A surface built largely from small residues, prolines and charged side chains poses an awkward chemical problem: a binder must displace water from polar groups, with few large hydrophobic side chains available to repay the cost. The site considered here, on the phosphocarrier protein HPr, was of this kind. All structures and binding outcomes below were computed rather than measured, and experiments might disagree with them.

The target sequence was: MGVGSVERAITVAATAGLHARPAAEFVRLASAHPGAVEVRAEGRPPVDGASILGLMTLDVDRGETIVVAVDGPEAEALLDRLEAILDPG

The starting binder, a nanobody numbered sequentially along its chain, was: QVQLVESGGGLVQAGDSLRLSCAASGLISSIKTMGWFRQAPGREREFVASIYSSGRARYGTDSVKGRFAISRDNAKNTMYLQMNSLKPEDTAVYYCAASERIVGLEDADYWGQGTQVTVSS

Predicted complex (target, then binder):
Amino acid sequence: MGVGSVERAITVAATAGLHARPAAEFVRLASAHPGAVEVRAEGRPPVDGASILGLMTLDVDRGETIVVAVDGPEAEALLDRLEAILDPG
Amino acid sequence: QVQLVESGGGLVQAGDSLRLSCAASGLISSIKTMGWFRQAPGREREFVASIYSSGRARYGTDSVKGRFAISRDNAKNTMYLQMNSLKPEDTAVYYCAASERIVGLEDADYWGQGTQVTVSS
Repeated sequence: MGVGSVERAITVAATAGLHARPAAEFVRLASAHPGAVEVRAEGRPPVDGASILGLMTLDVDRGETIVVAVDGPEAEALLDRLEAILDPG
Repeated sequence: QVQLVESGGGLVQAGDSLRLSCAASGLISSIKTMGWFRQAPGREREFVASIYSSGRARYGTDSVKGRFAISRDNAKNTMYLQMNSLKPEDTAVYYCAASERIVGLEDADYWGQGTQVTVSS
């Protein structure tokens, strides 16, 4: 049981997917978080959300759904911010 | 199939330093995260610090940050916790943990038996 972690499925709507500037901003937020951030995509090994090389390896395009898991304080607030990067209005 | 053995605990005075070690053995190639937790009598187990295989470190509370430093020697499969400026509030049993996942270290399958750190005033 993953006590202290929360997960959210996010469908990536950003035009660039999880590449370029969305990936850089995601890494910036994840790197500042005092807890761990994990990103999973179907059929691919999970990666460290604070690793730009990790996110690029996932090769997530627009329209794909990923699962972001976060532990540590204010995890839900971080998930809100990360989702806003991936699904900008 | 991963075994973790802590060492380096003891009785010290406030202001002293202490270095804890956690030696890992067995099928360790799949370990993504290692870390330290502590538990004082009558309190919940508390996250102290963690380190990824990449060398990135994370720390639990502000009172630990800046005083404690986690590090890892991959050649020796050993993780360390350098504890400086120790306070009586740091008195606890310190546990090493290891996980094949990046998140959820608190629920890891691999734990050491713990090492006692006692800081007297």

The starting design could not be placed reliably on HPr, and it served as the current lead when the trials began.

The first trial changed the binder's CDR3 by I102→T, and predicted binding was impaired. Threonine kept the β-branching of isoleucine but was smaller and more polar. Neither design had a dependable pose, so no particular contact could be blamed.

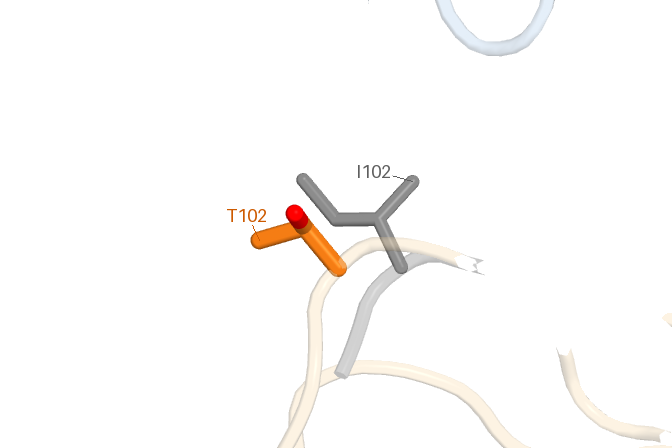
Close-up of I102→T with the old binder laid onto the new pose, the old side chain gray and the new orange; target residues, blue in close-ups, are too distant to be drawn here. These views use one predicted model apiece and draw its polar contacts as dashes; the text counts only contacts that most of the models share.

For modelled binding to HPr, R101→N/D107→Y was harmful. The pair replaced a positive and a negative side chain in CDR3 with neutral ones, but the complex remained too uncertain to offer a structural explanation.

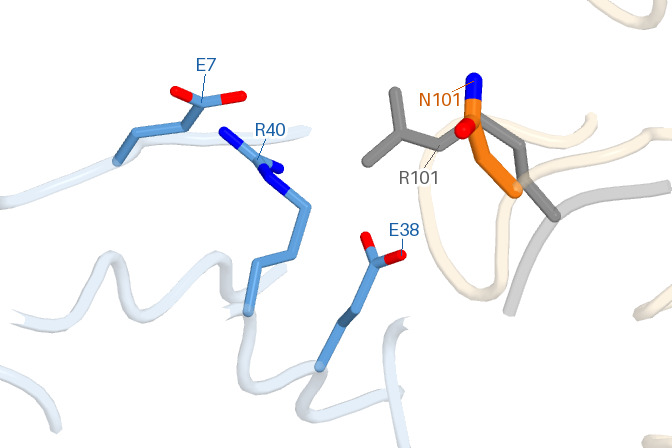
The binder's R101→N mutation, with target E7, E38 and R40.

The predicted effect of Y52→R/D107→E was, in a word, unfavorable. CDR2 exchanged an aromatic ring for a positive charge, while an acidic side chain in CDR3 grew by a methylene group. Again, no trustworthy contacts emerged to account for the result.

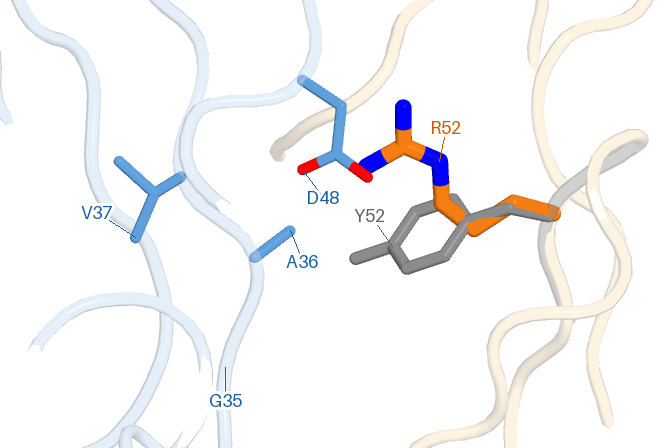
The binder's Y52→R mutation, with target G35, A36, V37 and D48.

CDR3 was next altered by G104→N, and an enhancement of predicted binding followed. The nanobody now adopted a well-defined pose. Its N104 lay against target S5, hydrogen-bonding to both the side chain and the backbone, while its own backbone bonded to target D71. A short amide, able to donate and accept hydrogen bonds, plausibly suited this polar loop, and replacing glycine may also have stiffened CDR3. The variant became the current lead.

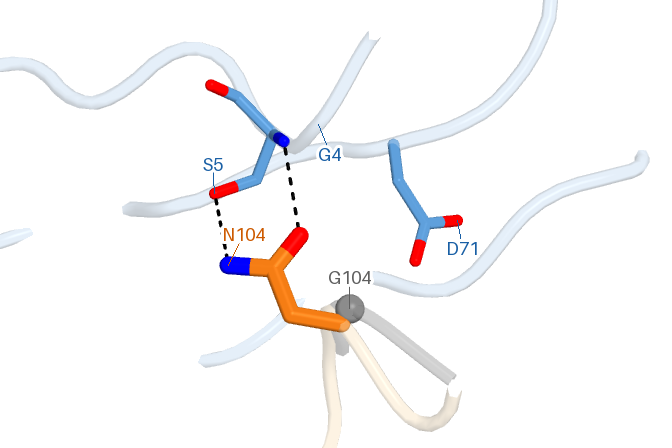
The binder's G104→N mutation, with target G4, S5 and D71.

On that background, A57→T/L105→F was beneficial for computed binding. Neither binder position 57 in CDR2 nor 105 in CDR3 touched HPr consistently, before or after mutation, so the contacts did not explain the gain. Both mutations were carried forward.

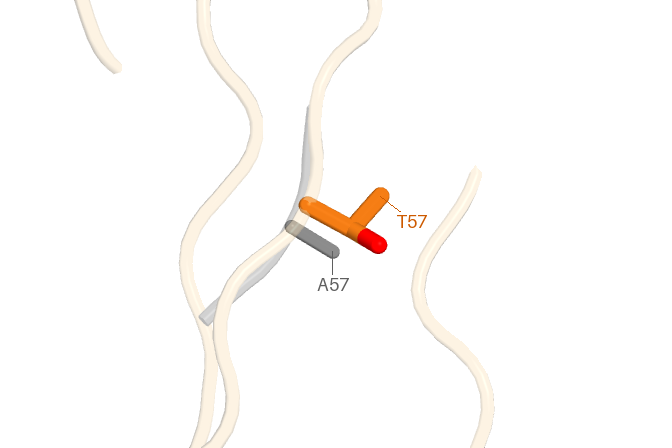
The binder's A57→T mutation, with no target residue near enough to be drawn.

The predicted verdict on Y52→S/N104→G was weaker binding. In CDR2, Y52 had rested on target A36, whereas serine hydrogen-bonded to target D48, and the salt bridge from binder R56 to D48 disappeared. In CDR3, glycine preserved the backbone bond to target D71 but had no side chain with which to hold target S5. Either loss could have contributed.

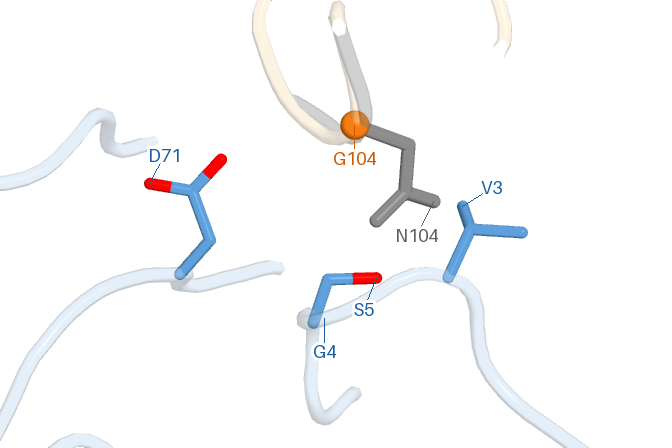
The binder's N104→G mutation, with target V3, G4, S5 and D71.

When the binder was changed by R58→K/N104→Y, predicted binding was severely impaired. In the current lead, R58 of CDR2 lay against target G35 and N104 engaged target G4, S5 and D71, but the variant could no longer be positioned with confidence. Lysine conserved the charge, which cast suspicion on the bulky tyrosine, although the mutations were not tested apart.

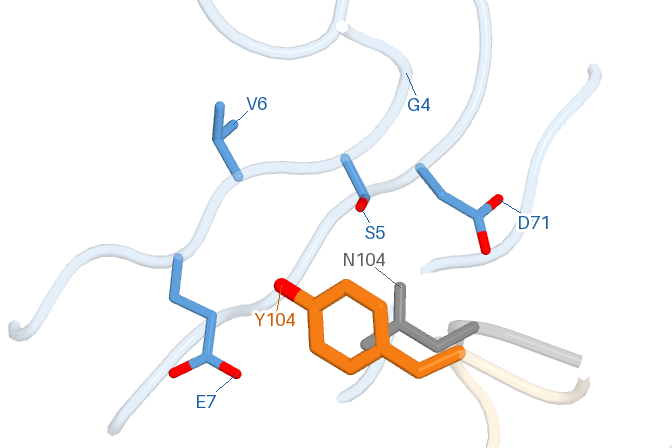
The binder's N104→Y mutation, with target G4, S5, V6, E7 and D71.

Within CDR2, Y52→L/R56→N proved beneficial for predicted binding. Leucine packed against target D48, where tyrosine had contacted target A36. Binder R56 had formed a salt bridge with D48 and leaned on target A50; asparagine instead hydrogen-bonded to D48 and to the A50 backbone. The smaller side chains may have fitted around the aspartate well enough to offset the loss of both the ion pair and a contact between binder V103 and target V70. Both mutations entered the current lead.

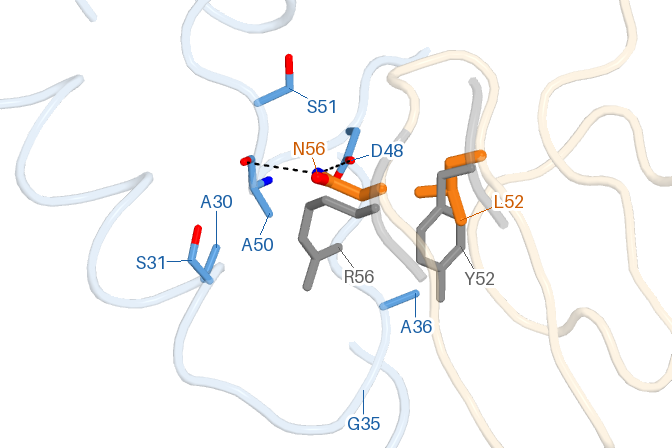
The binder's Y52→L/R56→N mutations, with target residues including A36, D48, A50 and S51.

Put briefly, K32→Q/D107→N was better in the predictions. K32 in CDR1 had rested on target P46, while glutamine only grazed target P45 and P46. Position 107 in CDR3 made no persistent contact with either side chain, but binder V103 regained its packing against target V70. Removing these peripheral charges may therefore have acted indirectly, through the seating of the loops. This variant became the current lead.

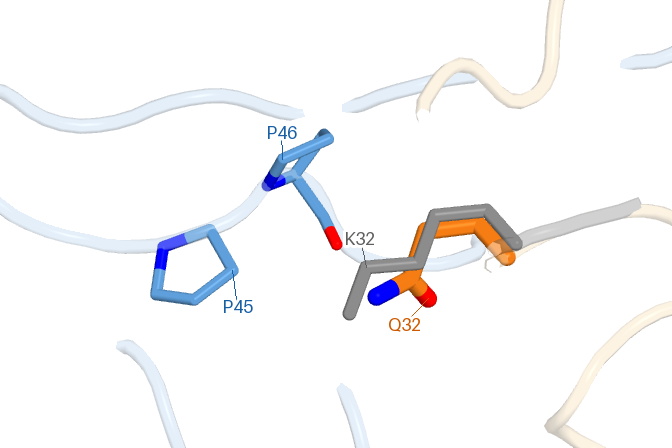
The binder's K32→Q mutation, with target P45 and P46.

CDR2 was then changed by R58→H, with essentially no net effect on predicted binding. Histidine covered target G35 and A36 as arginine had, but lacked its hydrogen bond to the backbone of target P34. Binder N104 also lost its bond to the backbone of target S5. Neither bond appeared indispensable in this setting, and the current lead kept R58.

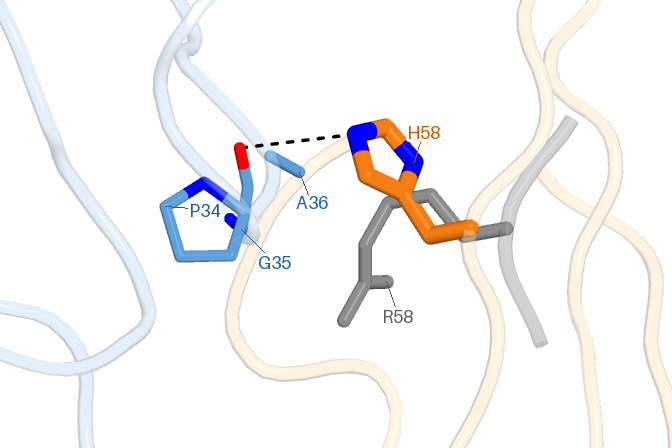
The binder's R58→H mutation, with target P34, G35 and A36.

For computed binding, R58→L/R101→L was very harmful, and no reliable pose survived. Binder R58 had contacted the target loop from P34 to A36, and R101 in CDR3 had formed a salt bridge with target E38. Leucine could reproduce the polar interactions of neither arginine, a plausible cause of the decline, though the share of each mutation remained unknown.

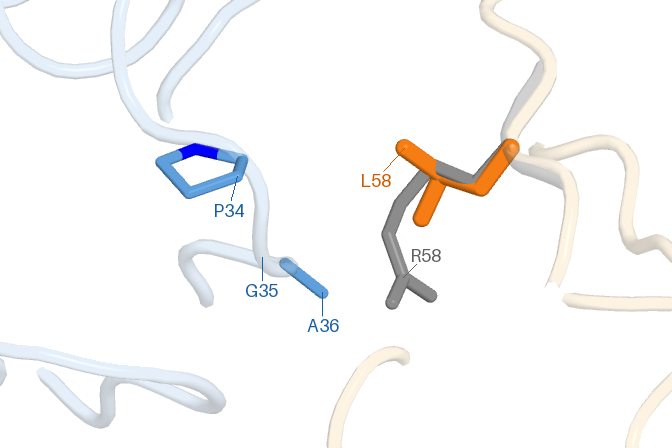
The binder's R58→L mutation, with the variant laid onto the earlier design's pose beside target P34, G35 and A36.

Taken alone, R101→Y could be summed up as worse for predicted binding. The tyrosine lay against target E38 and P46 but could not keep the salt bridge to E38. Although the mutation also removed a positive charge from the vicinity of target R40, the ion pair was apparently worth more than that relief and the new packing together.

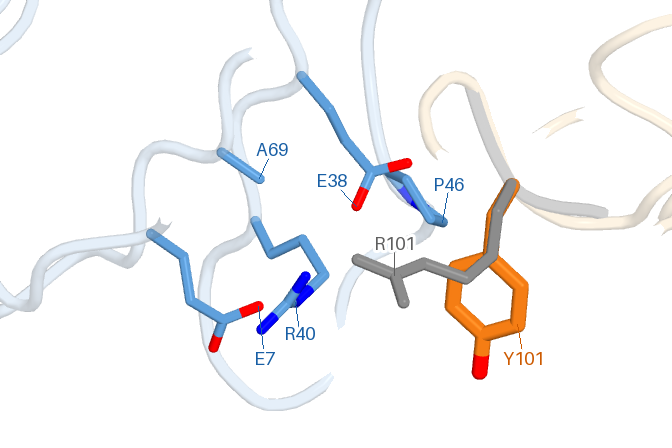
The binder's R101→Y mutation, with target E7, E38, R40, P46 and A69.

Changing CDR3 by I102→Y/N104→Q led to an impairment of modelled binding. Like isoleucine, Y102 bonded through its backbone to target E38 and packed against target E38, V47 and D48, and it additionally reached P46. Q104 kept the backbone bond to target D71 but touched target S5 without hydrogen-bonding to it, and binder V103 lost target V70. The longer amide may have been misaligned with the serine, or the ring may have shifted the loop.

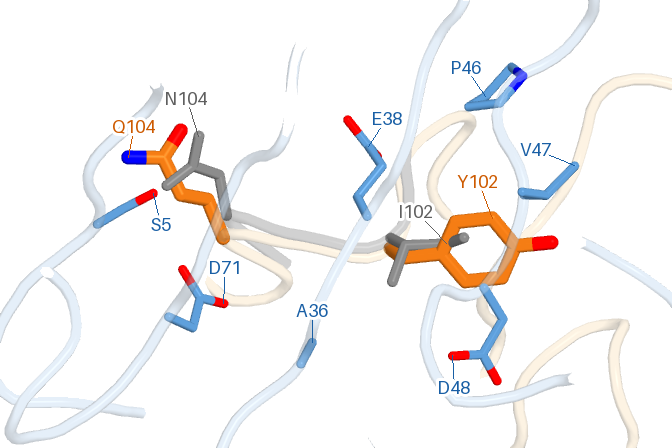
The binder's I102→Y/N104→Q mutations, with target residues including S5, E38, P46, V47, D48 and D71.

In CDR2, S54→G was detrimental to predicted binding. Serine had sat against target D48 and hydrogen-bonded to it, whereas glycine made no lasting contact. This single mutation suggested that a small hydrogen-bond donor beside the carboxylate was useful, although added loop flexibility could also have played a part.

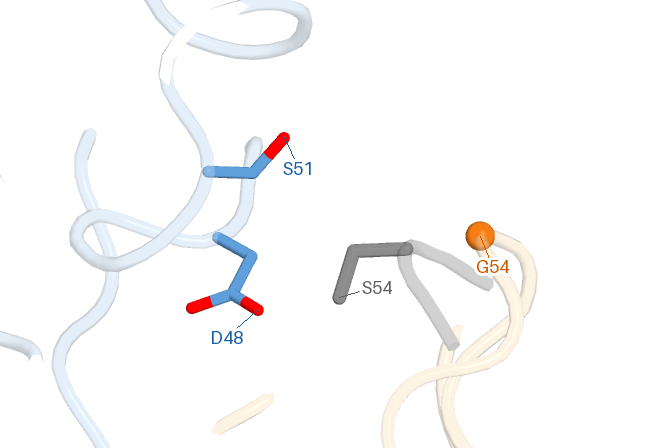
The binder's S54→G mutation, with target D48 and S51.

The computed outcome of R58→Q/N104→Y was, in short, far worse. Q58 still covered target G35 and A36 but lost the bond to the P34 backbone. Y104 packed against target S5 and E7 and hydrogen-bonded to E7, giving up the bonds to target S5 and D71. Binder V103 also left S5, while binder R101 gained packing against target E38. Since histidine had shed the P34 bond without evident cost, tyrosine was the likelier source of harm.

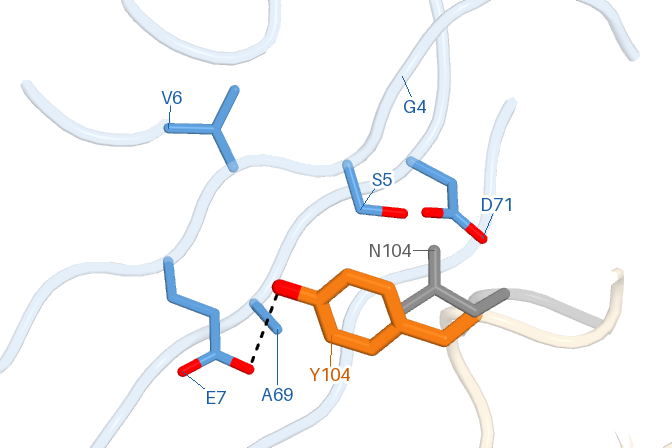
The binder's N104→Y mutation, with target G4, S5, V6, E7, A69 and D71.

The reversions Q32→K/N104→G were introduced together, and predicted binding declined. Lysine in CDR1 only brushed target P46, remaining as peripheral as glutamine. G104 again kept its backbone bond to target D71 while forfeiting the bonds to target S5, and binder V103 parted from target V70. The result agreed with the earlier isolated advantage of asparagine over glycine, without excluding an effect of the lysine.

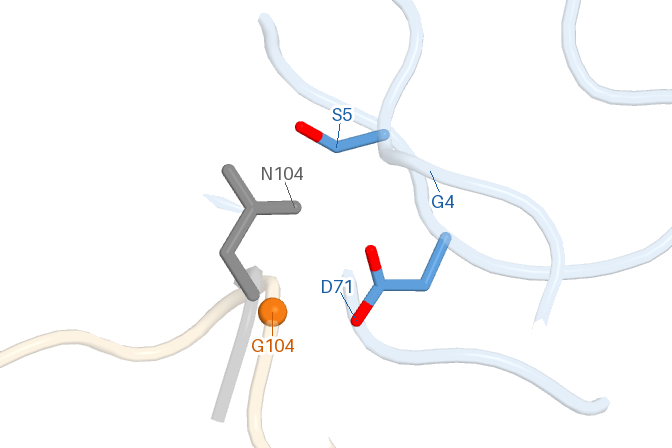
The binder's N104→G mutation, with target G4, S5 and D71.

For expected binding to HPr, S54→Y/N104→Y was highly damaging. Y54 in CDR2 abandoned target D48 and lay instead against target S51, L53 and G54. Y104 retained the backbone bond to target D71 but hydrogen-bonded to target E7 in place of S5, and binder V103 lost its packing against target S5 and V70. The rings found new partners, seemingly at the expense of a closer fit made by the short polar side chains.

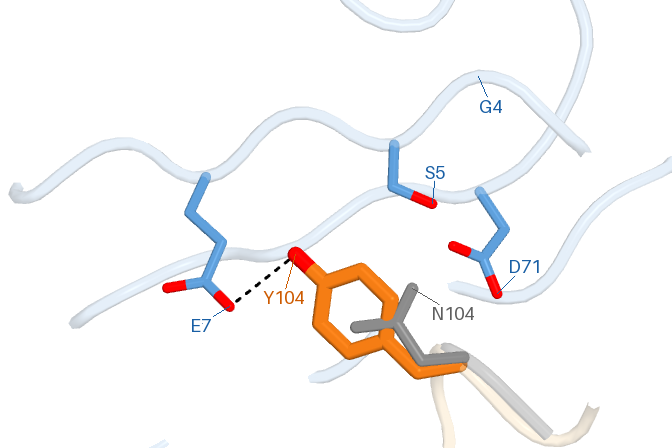
The binder's N104→Y mutation, with target G4, S5, E7 and D71.

The best design overall arose in the ninth trial and carried K32→Q/Y52→L/R56→N/A57→T/G104→N/L105→F/D107→N. It was predicted to bind far better than the starting nanobody, with a confidently modelled interface.

Its sequence was: QVQLVESGGGLVQAGDSLRLSCAASGLISSIQTMGWFRQAPGREREFVASILSSGNTRYGTDSVKGRFAISRDNAKNTMYLQMNSLKPEDTAVYYCAASERIVNFENADYWGQGTQVTVSS

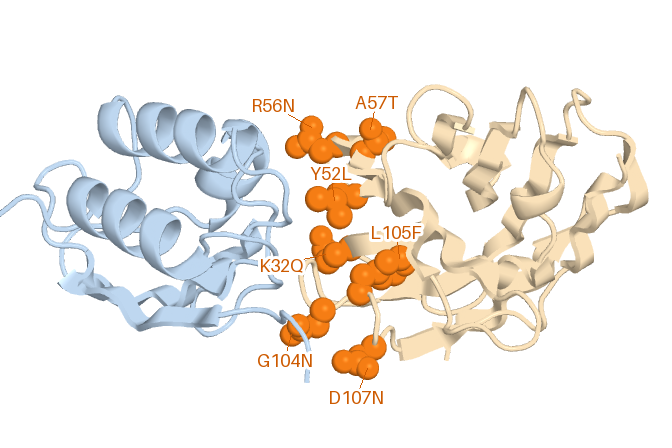
The whole final complex, with HPr pale blue, the binder pale orange and the side chains that differ from the start as orange spheres.

Taken together, the predictions favored a binder whose CDR3 residues 101 to 104 engaged the target's strands and adjoining loops. Arginine at 101 paired with target E38, while the aliphatic I102 and V103 bonded to E38 through their backbones and supplied packing. V103, which was never mutated, contacted target S5, A36, E38, A69, V70 and D71. At binder position 104, the preferred side chain was the short amide of asparagine, hydrogen-bonded to target S5. In CDR2, the favored arrangement surrounded target D48 with leucine at 52 and small hydrogen-bond donors at 54 and 56, while arginine or histidine at 58 covered target G35 and A36.

The predictions argued against giving up the charge at binder position 101 or placing glycine at 54 or 104, and threonine at 102 was unfavorable in the starting background. Every variant with tyrosine at 104 was computed to bind far worse, although each carried a second mutation. The retained mutations at binder positions 32, 57, 105 and 107 made little or no direct contact and arrived in pairs, so they supported no firm rule. On the whole, the models favored matching the target's exposed carboxylates, hydroxyl and backbone with polar groups of suitable reach over adding aromatic bulk at the interface.